# Nanobody mutations against an alanine–glyoxylate transaminase

Target, alanine–glyoxylate transaminase from Actinomycetota (possibly a single domain): MASTHALANLDYIEENELQHNAQRVGKFLFDGLKELEDRYDVVGEVRGKGLMIGIEMVKDGETKEPHPDGAVQVLEACKEQGLLIGKGGLYGNALRLAPPLIVTEEDAARAIETLDVAFGRVQEGVL

Starting nanobody (numbered sequentially, like the target): QVQLQESGGGLVQAGGSLRLSCAASGNLGRILLLGWYRQAPGKEREFVAAILRNGNTGYADSVKGRFTISRDNAKNTVYLQMNSLKPEDTAVYYCASLNQAYWGQGTQVTVSS

Backbone model:
């Protein structure tokens, strides 16, 4: 049994690696962004839906008042660093990351780092 | 407020191995994402590997399968085990926190053919 998998043709190996890589990239990204929820009061919730991740911007963690200006600030800060993310939601305070925006583990690490800085700016009120 | 110190670089022949260490002066448990980056002469600094506080890891495609990042919170240290080294891995390797506000001074890795 084990020898068959070790000798699998190149196409089979590449297909399995692509599937596992997508799952690992998604989990790596979600785990990092979920930790930002605890770090920043302005991050109300980080949710995953398949490979799509949504981030709710709020004015504070107790009231959960929507922070659409904060979402715009994050989107612009990300754009400055070459990270293009989506924005939406009923109140314009939801950010969205999805493939193909985040493809590699490097993309995920860069996104986590970029968002950490951006959320920090919003929380400190840096203008 | 974390200070980072890299060590373990050196000269090694192609196919060889090195283990880099990144010792943190502050509480490593407060760092969300710690990573290794490298910069070869005349090139931009590039991502190598990162590890989250929960132990989940990410790698650049160029090192995947050859390099392993790990952390030891008790020792306040992150490691980069580099196997099957190639001349293109020659660079100064930097340890950095998530926001990159704290970079180490770097440790030189030179891989000869």

All structures and binding changes here are computational predictions, not experimental observations.

## 1. L32I and G58E

When L32I and G58E were modeled together, the complex was destabilized, so the starting design remained the parent sequence. In CDR1, I32 kept the leucine's contacts with target E35 and L36 and added R39. In CDR2, G58 had only grazed target F28 and E105. Glutamate pressed against both and formed a salt bridge with target R24, but brought its negative charge close to that of E105. Repulsion or crowding may have outweighed the bridge, though L32I could also have contributed.

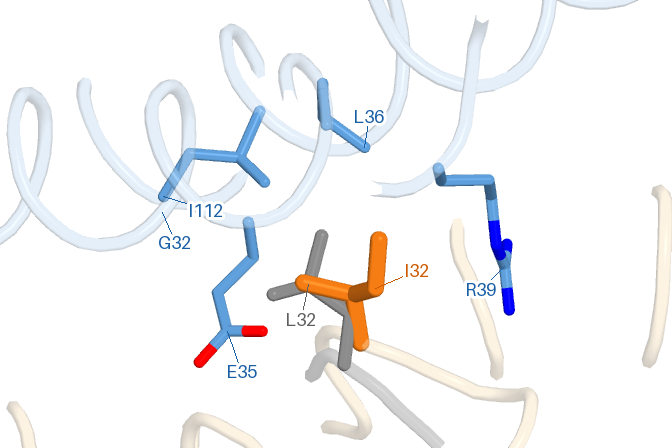
L32I beside target E35, L36 and R39, with the old side chain in gray, the new one in orange and target residues in blue. Throughout, dashed lines are the polar contacts of just the one model drawn; a bond that most other predictions lack is treated as absent in the text.

## 2. R53K

The predicted binding outcome for R53K, compared with the parent sequence, was a wash, and the mutation was not kept. R53 in CDR2 had formed a salt bridge with target E35, whereas lysine, despite the same charge, only brushed it. That bridge apparently contributed little, as is common for ion pairs exposed to water.

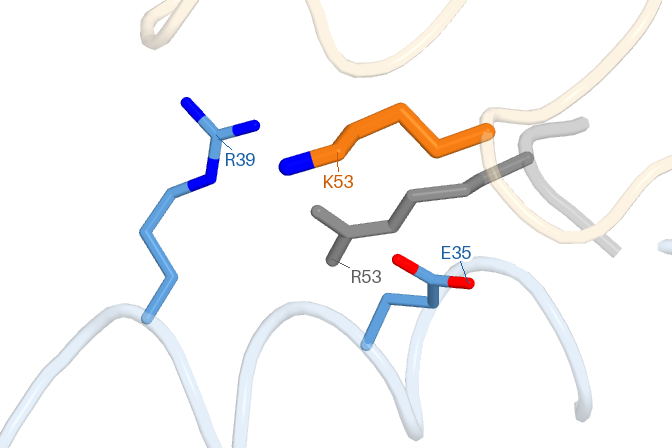
R53K with target E35 and R39.

## 3. L98P

What L98P did to predicted binding was improve it, and this mutant became the parent sequence. L98 in CDR3 had rested against target I112, E113 and D116, while proline made only slight contact with E113. Binder L32 picked up I112 and D116, and L33 reached E113, but both changes had also appeared with R53K to no benefit. The contacts therefore don't explain the gain. Proline restricts the backbone and may have steadied the loop in a useful shape.

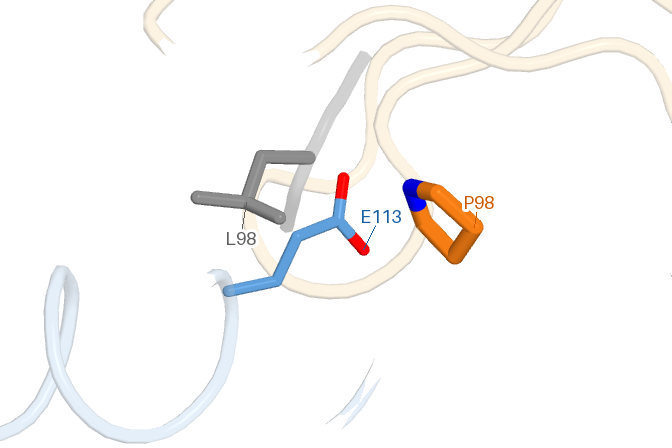
L98P near target E113, with the old binder laid onto the new pose.

## 4. Q100P

The binder was next changed by Q100P, with no net effect on modeled binding, so the parent sequence stayed. Q100 in CDR3 had hydrogen-bonded to target D116, and proline found no lasting partner. Nearby bonds were reshuffled: binder N99 switched from target T114 to D116, and binder Y37 replaced S97 in bonding to target E113. These swaps may have offset the loss.

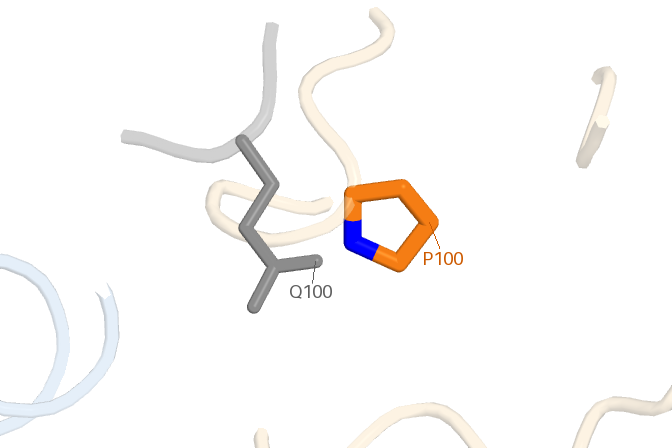
Q100P, with the old binder laid onto the new pose and no target residue near enough to draw.

## 5. L33Y

Once the binder acquired L33Y, the predicted complex was far less stable, and the mutant was dropped. L33 in CDR1 had nestled against target A109, I112 and E113. Tyrosine lost I112, neighboring L32 came away from target I112 and D116, and the backbone of binder R30 lost its hydrogen bond to target R39. The ring was probably too bulky for this spot and disturbed the rest of the loop.

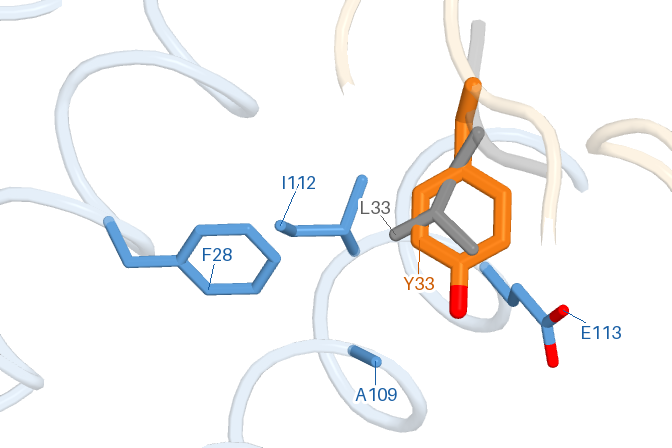
L33Y among target F28, A109, I112 and E113.

## 6. L52Y and N54G

Introducing L52Y and N54G into CDR2 lowered predicted affinity, and neither was kept. L52 had lain across target F28, D31, G32 and I112. Tyrosine hydrogen-bonded to the F28 backbone but exchanged I112 for E35, while G54 preserved the backbone bond that N54 had made to E35. The whole binder shifted, and its L33 also left I112. Lost hydrophobic contact is a plausible cause, although the two mutations can't be separated.

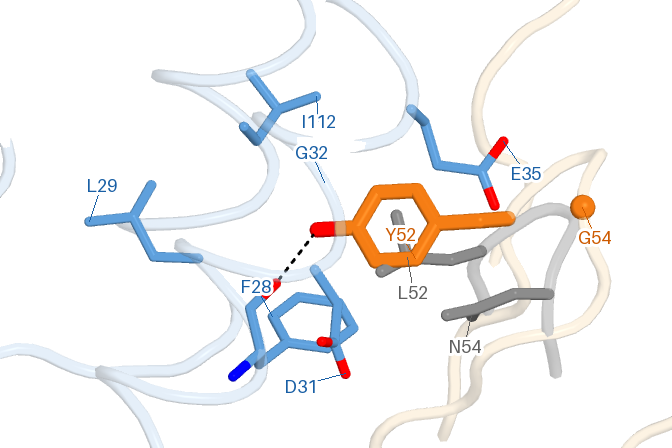
L52Y and N54G with target F28, D31, G32, E35 and I112.

## 7. R53I and N54W

When R53I and N54W were modeled, the complex was greatly destabilized, and the pair was discarded. Isoleucine gave up the salt bridge to target E35 and only skimmed R39. Tryptophan leaned on E35 without the backbone hydrogen bond of N54, and binder L32 lost E35 too. Two hydrophobic side chains likely suited this charged patch poorly. R53K had lost the bridge harmlessly, so that alone seems an insufficient explanation.

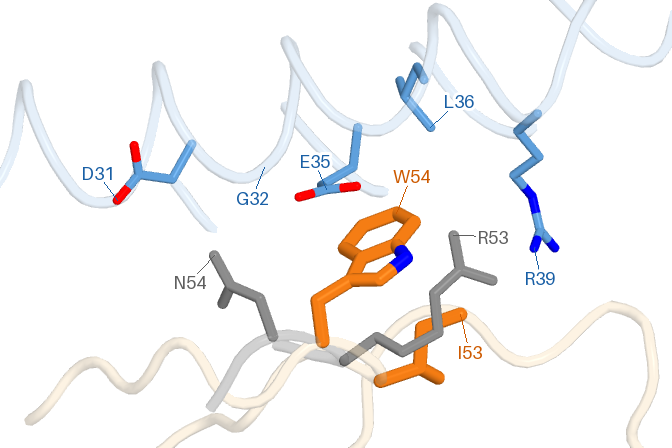
R53I and N54W near target D31, E35 and R39.

## 8. R53N

Against the parent sequence, the computed outcome for R53N was about even, and it was not adopted. Asparagine scarcely reached target E35. Arginine had bridged to that residue but also sat near the positive target R39, so removing its charge may have removed attraction and repulsion together. As with lysine, the bridge looked dispensable.

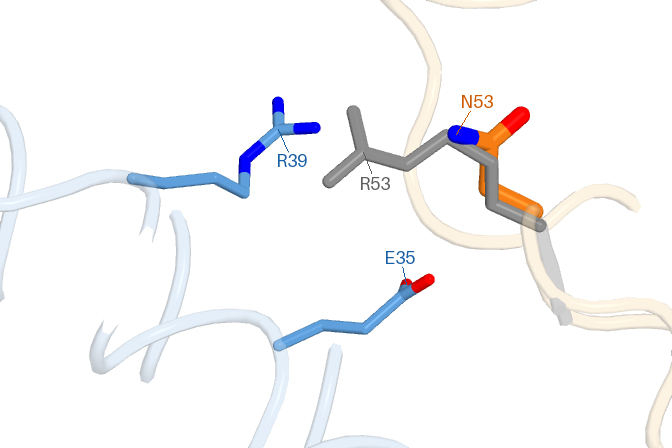
R53N beside target E35 and R39.

## 9. L32S

What L32S did to modeled binding was reduce it, so leucine stayed. L32 had spanned target E35, L36, I112 and D116, linking two helical stretches. Small, polar serine lost I112 and made only faint contact with the others. The bonds from binder R53 to target E35 and binder Q100 to target D116 also disappeared. This position seemed to need enough nonpolar bulk to cover L36 and I112.

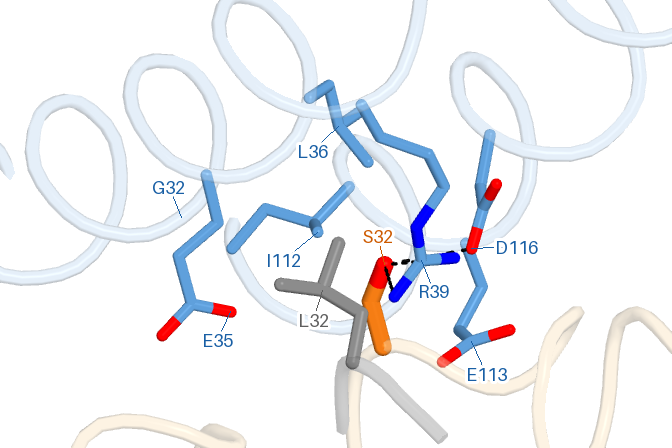
L32S with target E35, L36, R39, I112 and D116.

## 10. N56Y

The binder was changed by N56Y, and predicted binding was essentially unaltered, so the mutation was left behind. N56 in CDR2 had hydrogen-bonded to target D31. Tyrosine instead lay against target K27 and F28, while binder N54 took over bonding to D31. The new surface contact and the replacement bond may have made it an even trade.

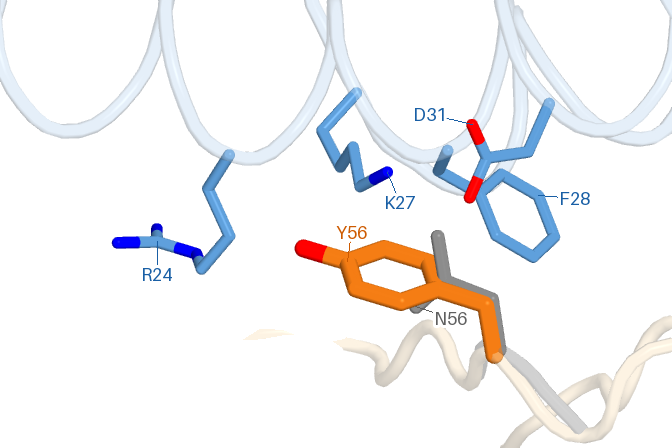
N56Y near target K27, F28 and D31.

## 11. G58R

With G58R in the binder, the computed complex was much less stable, and the mutant was rejected. Glycine had sat lightly against target F28 and E105. The mutant could not be placed reliably on the target, so no new contacts can be trusted. Arginine might seem a natural partner for E105, but target R24 was also nearby, and there may simply have been no room.

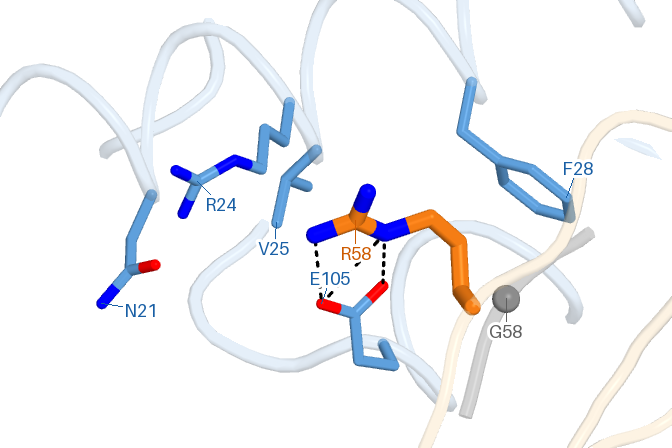
G58R with target R24, F28 and E105.

## 12. G58L

Introducing G58L lowered modeled affinity, so glycine was retained. Leucine made fuller contact than glycine, meeting target R24, F28 and E105. Elsewhere, however, binder L33 lost target E113, framework F47 moved from target A109 to E105, and binder Q100 lost its bond to target D116. Since an uncharged side chain also hurt, bulk at position 58 probably interfered with how the binder seated.

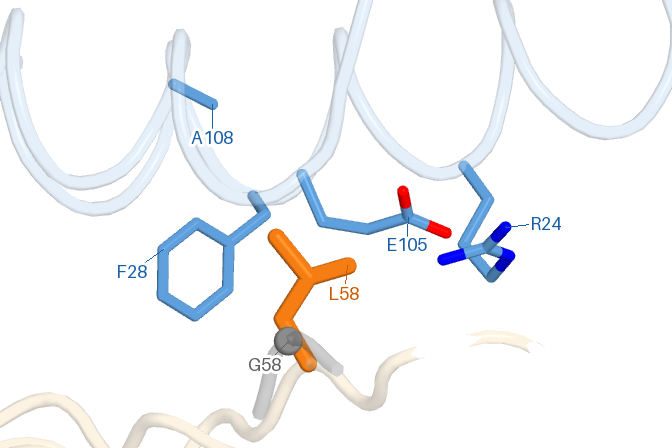
G58L against target R24, F28 and E105.

## 13. G58D and N99P

When G58D and N99P were modeled together, the complex was severely destabilized, and neither was carried forward. No dependable binding arrangement emerged. N99 in CDR3 had hydrogen-bonded to target T114 and, through its backbone, to E113. Proline has neither a polar side chain nor a backbone NH to donate, while aspartate added bulk and negative charge where G58 had faced target E105. Either could have been responsible.

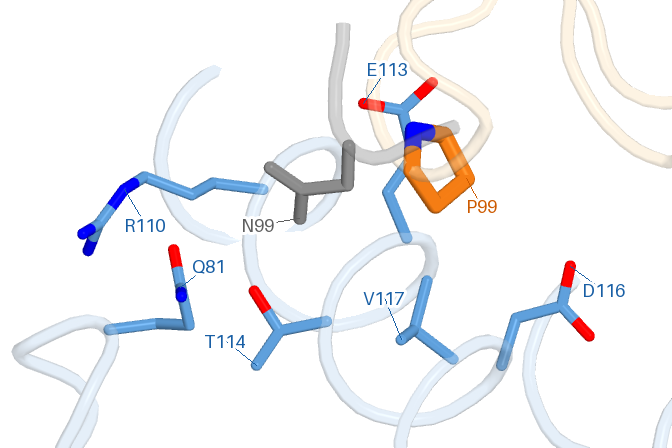
N99P near target R110, E113 and T114, with the mutant laid onto the earlier design's pose.

## 14. L33P and R53P

The predicted outcome for L33P with R53P was a loss, leaving the parent sequence in place. P33 touched the same target residues as leucine: A109, I112 and E113. P53 lost the salt bridge to target E35, but other mutants had tolerated that, and binder F47 lost target A109. The contacts give no clear explanation, though either proline could have strained its loop.

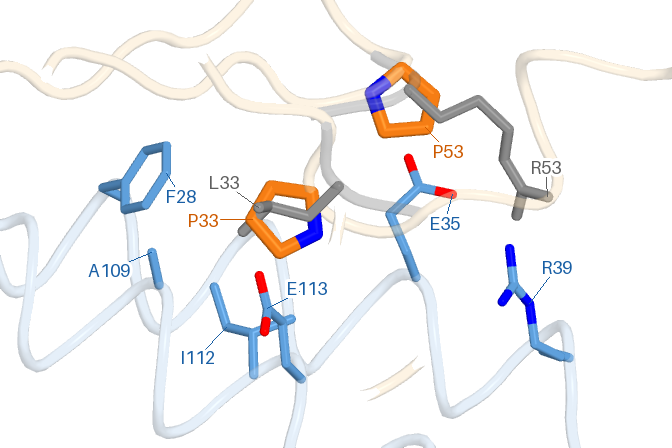
L33P and R53P with target E35, A109, I112 and E113.

## 15. L52G and N56I

What L52G and N56I did to computed binding was weaken it, and both were dropped. Glycine held none of the contacts L52 had made with target F28, D31, G32 and I112. I56 rested against F28 and D31 but could not form the asparagine's hydrogen bond. Because N56Y had tolerated losing that bond, the space vacated by L52 is the likelier cause, though it was not tested alone.

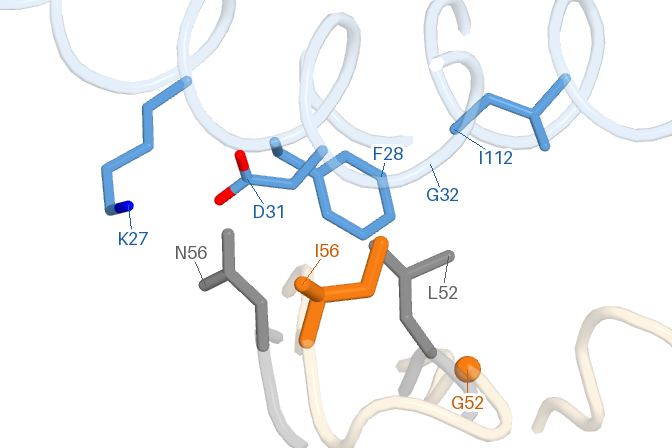
L52G and N56I near target F28, D31, G32 and I112.

## 16. L33W and L52T

The binder was changed by L33W and L52T, and a large predicted impairment followed, so neither was kept. W33 retained target A109, I112 and E113 and extended to F28. T52 abandoned the leucine's patch around F28 and G32 to hydrogen-bond with target E35, which lost its salt bridge to binder R53. An oversized ring at 33, reduced hydrophobic cover at 52, or both could account for the drop.

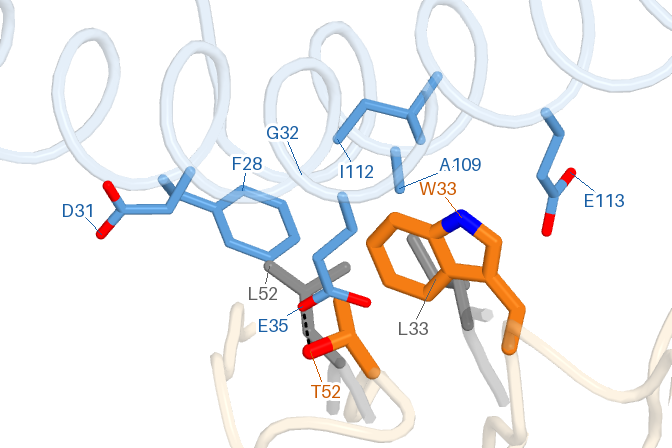
L33W and L52T among target F28, E35, A109 and I112.

## 17. Y59H

Given Y59H, the modeled complex was about as stable as before, and the parent sequence was unchanged. Y59 in CDR2 had only marginal contact with target E105. H59 hydrogen-bonded to it through the backbone, and binder F47 also reached E105. A backbone bond needs no particular side chain, and this one apparently added little.

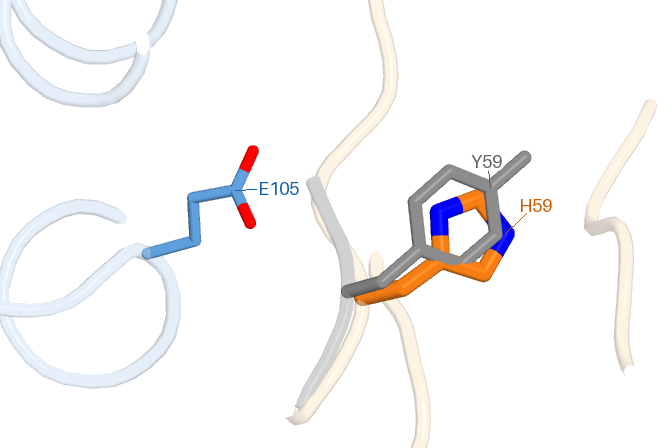
Y59H beside target E105.

## 18. R30K and Q100G

Introducing R30K and Q100G raised predicted affinity, and this mutant became the parent sequence. K30 in CDR1 kept the arginine's backbone hydrogen bond to target R39. G100 gave up the glutamine's bond to target D116 and only brushed E113. Meanwhile, binder P98 settled against target A109 and R110, although L33 lost E113 and F47 traded A109 for E105. Glycine may have let CDR3 sit closer, but neither mutation was tested separately.

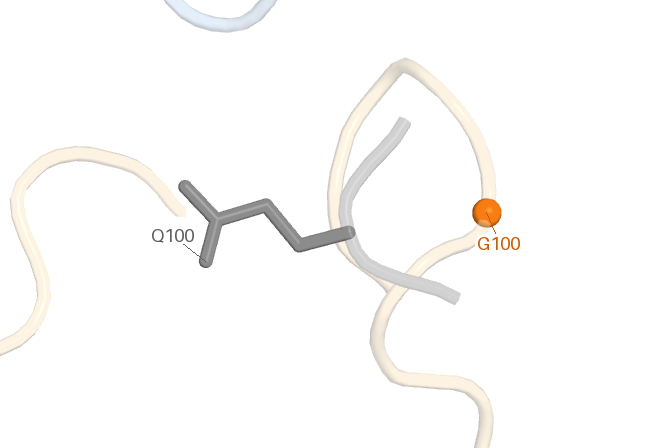
Q100G, with the old binder laid onto the new pose and no target residue within drawing range.

## 19. L52F and G58Y

When L52F and G58Y were modeled, the complex was strongly destabilized, and the parent sequence stood. F52 kept target F28 and G32 but lost the leucine's contacts with D31 and I112. Y58, unlike glycine, lay firmly against F28 and hydrogen-bonded to D31. Binder L33 lost target I112, and K30 lost its backbone bond to target R39. The two rings probably crowded the area around F28, in line with the earlier trouble at position 58.

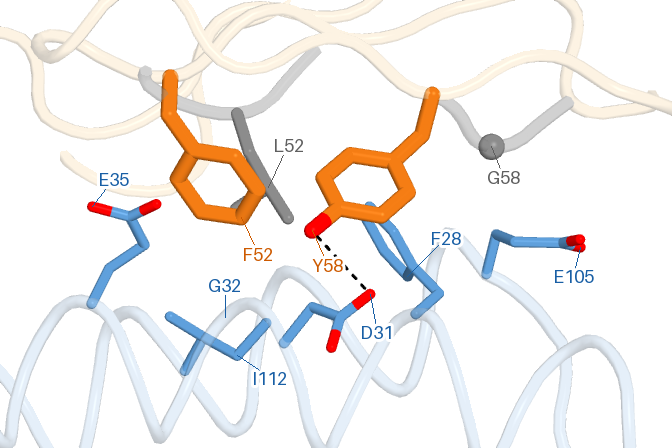
L52F and G58Y with target F28, D31, G32 and I112.

## The best design and what the predictions favor

The best design was mutant 18, carrying R30K, L98P and Q100G. It was predicted to bind far better than the starting nanobody, with a confidently modeled interface.

Final sequence: QVQLQESGGGLVQAGGSLRLSCAASGNLGKILLLGWYRQAPGKEREFVAAILRNGNTGYADSVKGRFTISRDNAKNTVYLQMNSLKPEDTAVYYCASPNGAYWGQGTQVTVSS

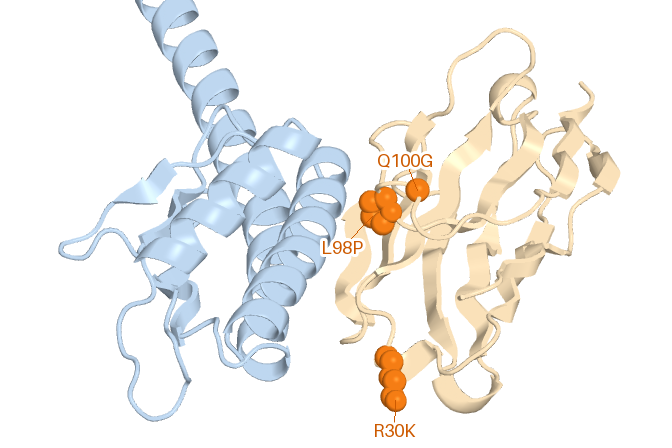
The final complex, with the target in pale blue, the binder in pale orange and the side chains that differ from the start as orange spheres.

The predictions favor medium-sized aliphatic side chains at binder positions 32, 33 and 52. These leucines converged on target I112, with L33 also covering A109 and L52 covering F28 and G32. Serine at 32 and tyrosine at 33 each hurt alone, while the evidence for L52 came only from double mutants. Glycine is favored at 58, since every mutant with a side chain there fared worse.

In CDR3, the predictions favor proline at 98, beside target A109, R110 and E113, and glycine at 100 when paired with K30. Binder S97 and N99 supplied hydrogen bonds to target E113, with N99 also reaching R110 and T114, so small polar residues look sensible there. In CDR2, N54 and N56 bonded to target E35 and D31, respectively. Framework F47 lay against target E105 and E106, and K64 formed a salt bridge with E105, though neither was varied.

Binder positions 53, 56 and 59 tolerated their single substitutions without a gain. The things to avoid, by these predictions, are bulk at 58, large rings at 33, shrinking the leucines, and a hydrophobic pair at 53 and 54. Extra contacts or salt bridges were not enough in mutants that also disturbed the existing fit.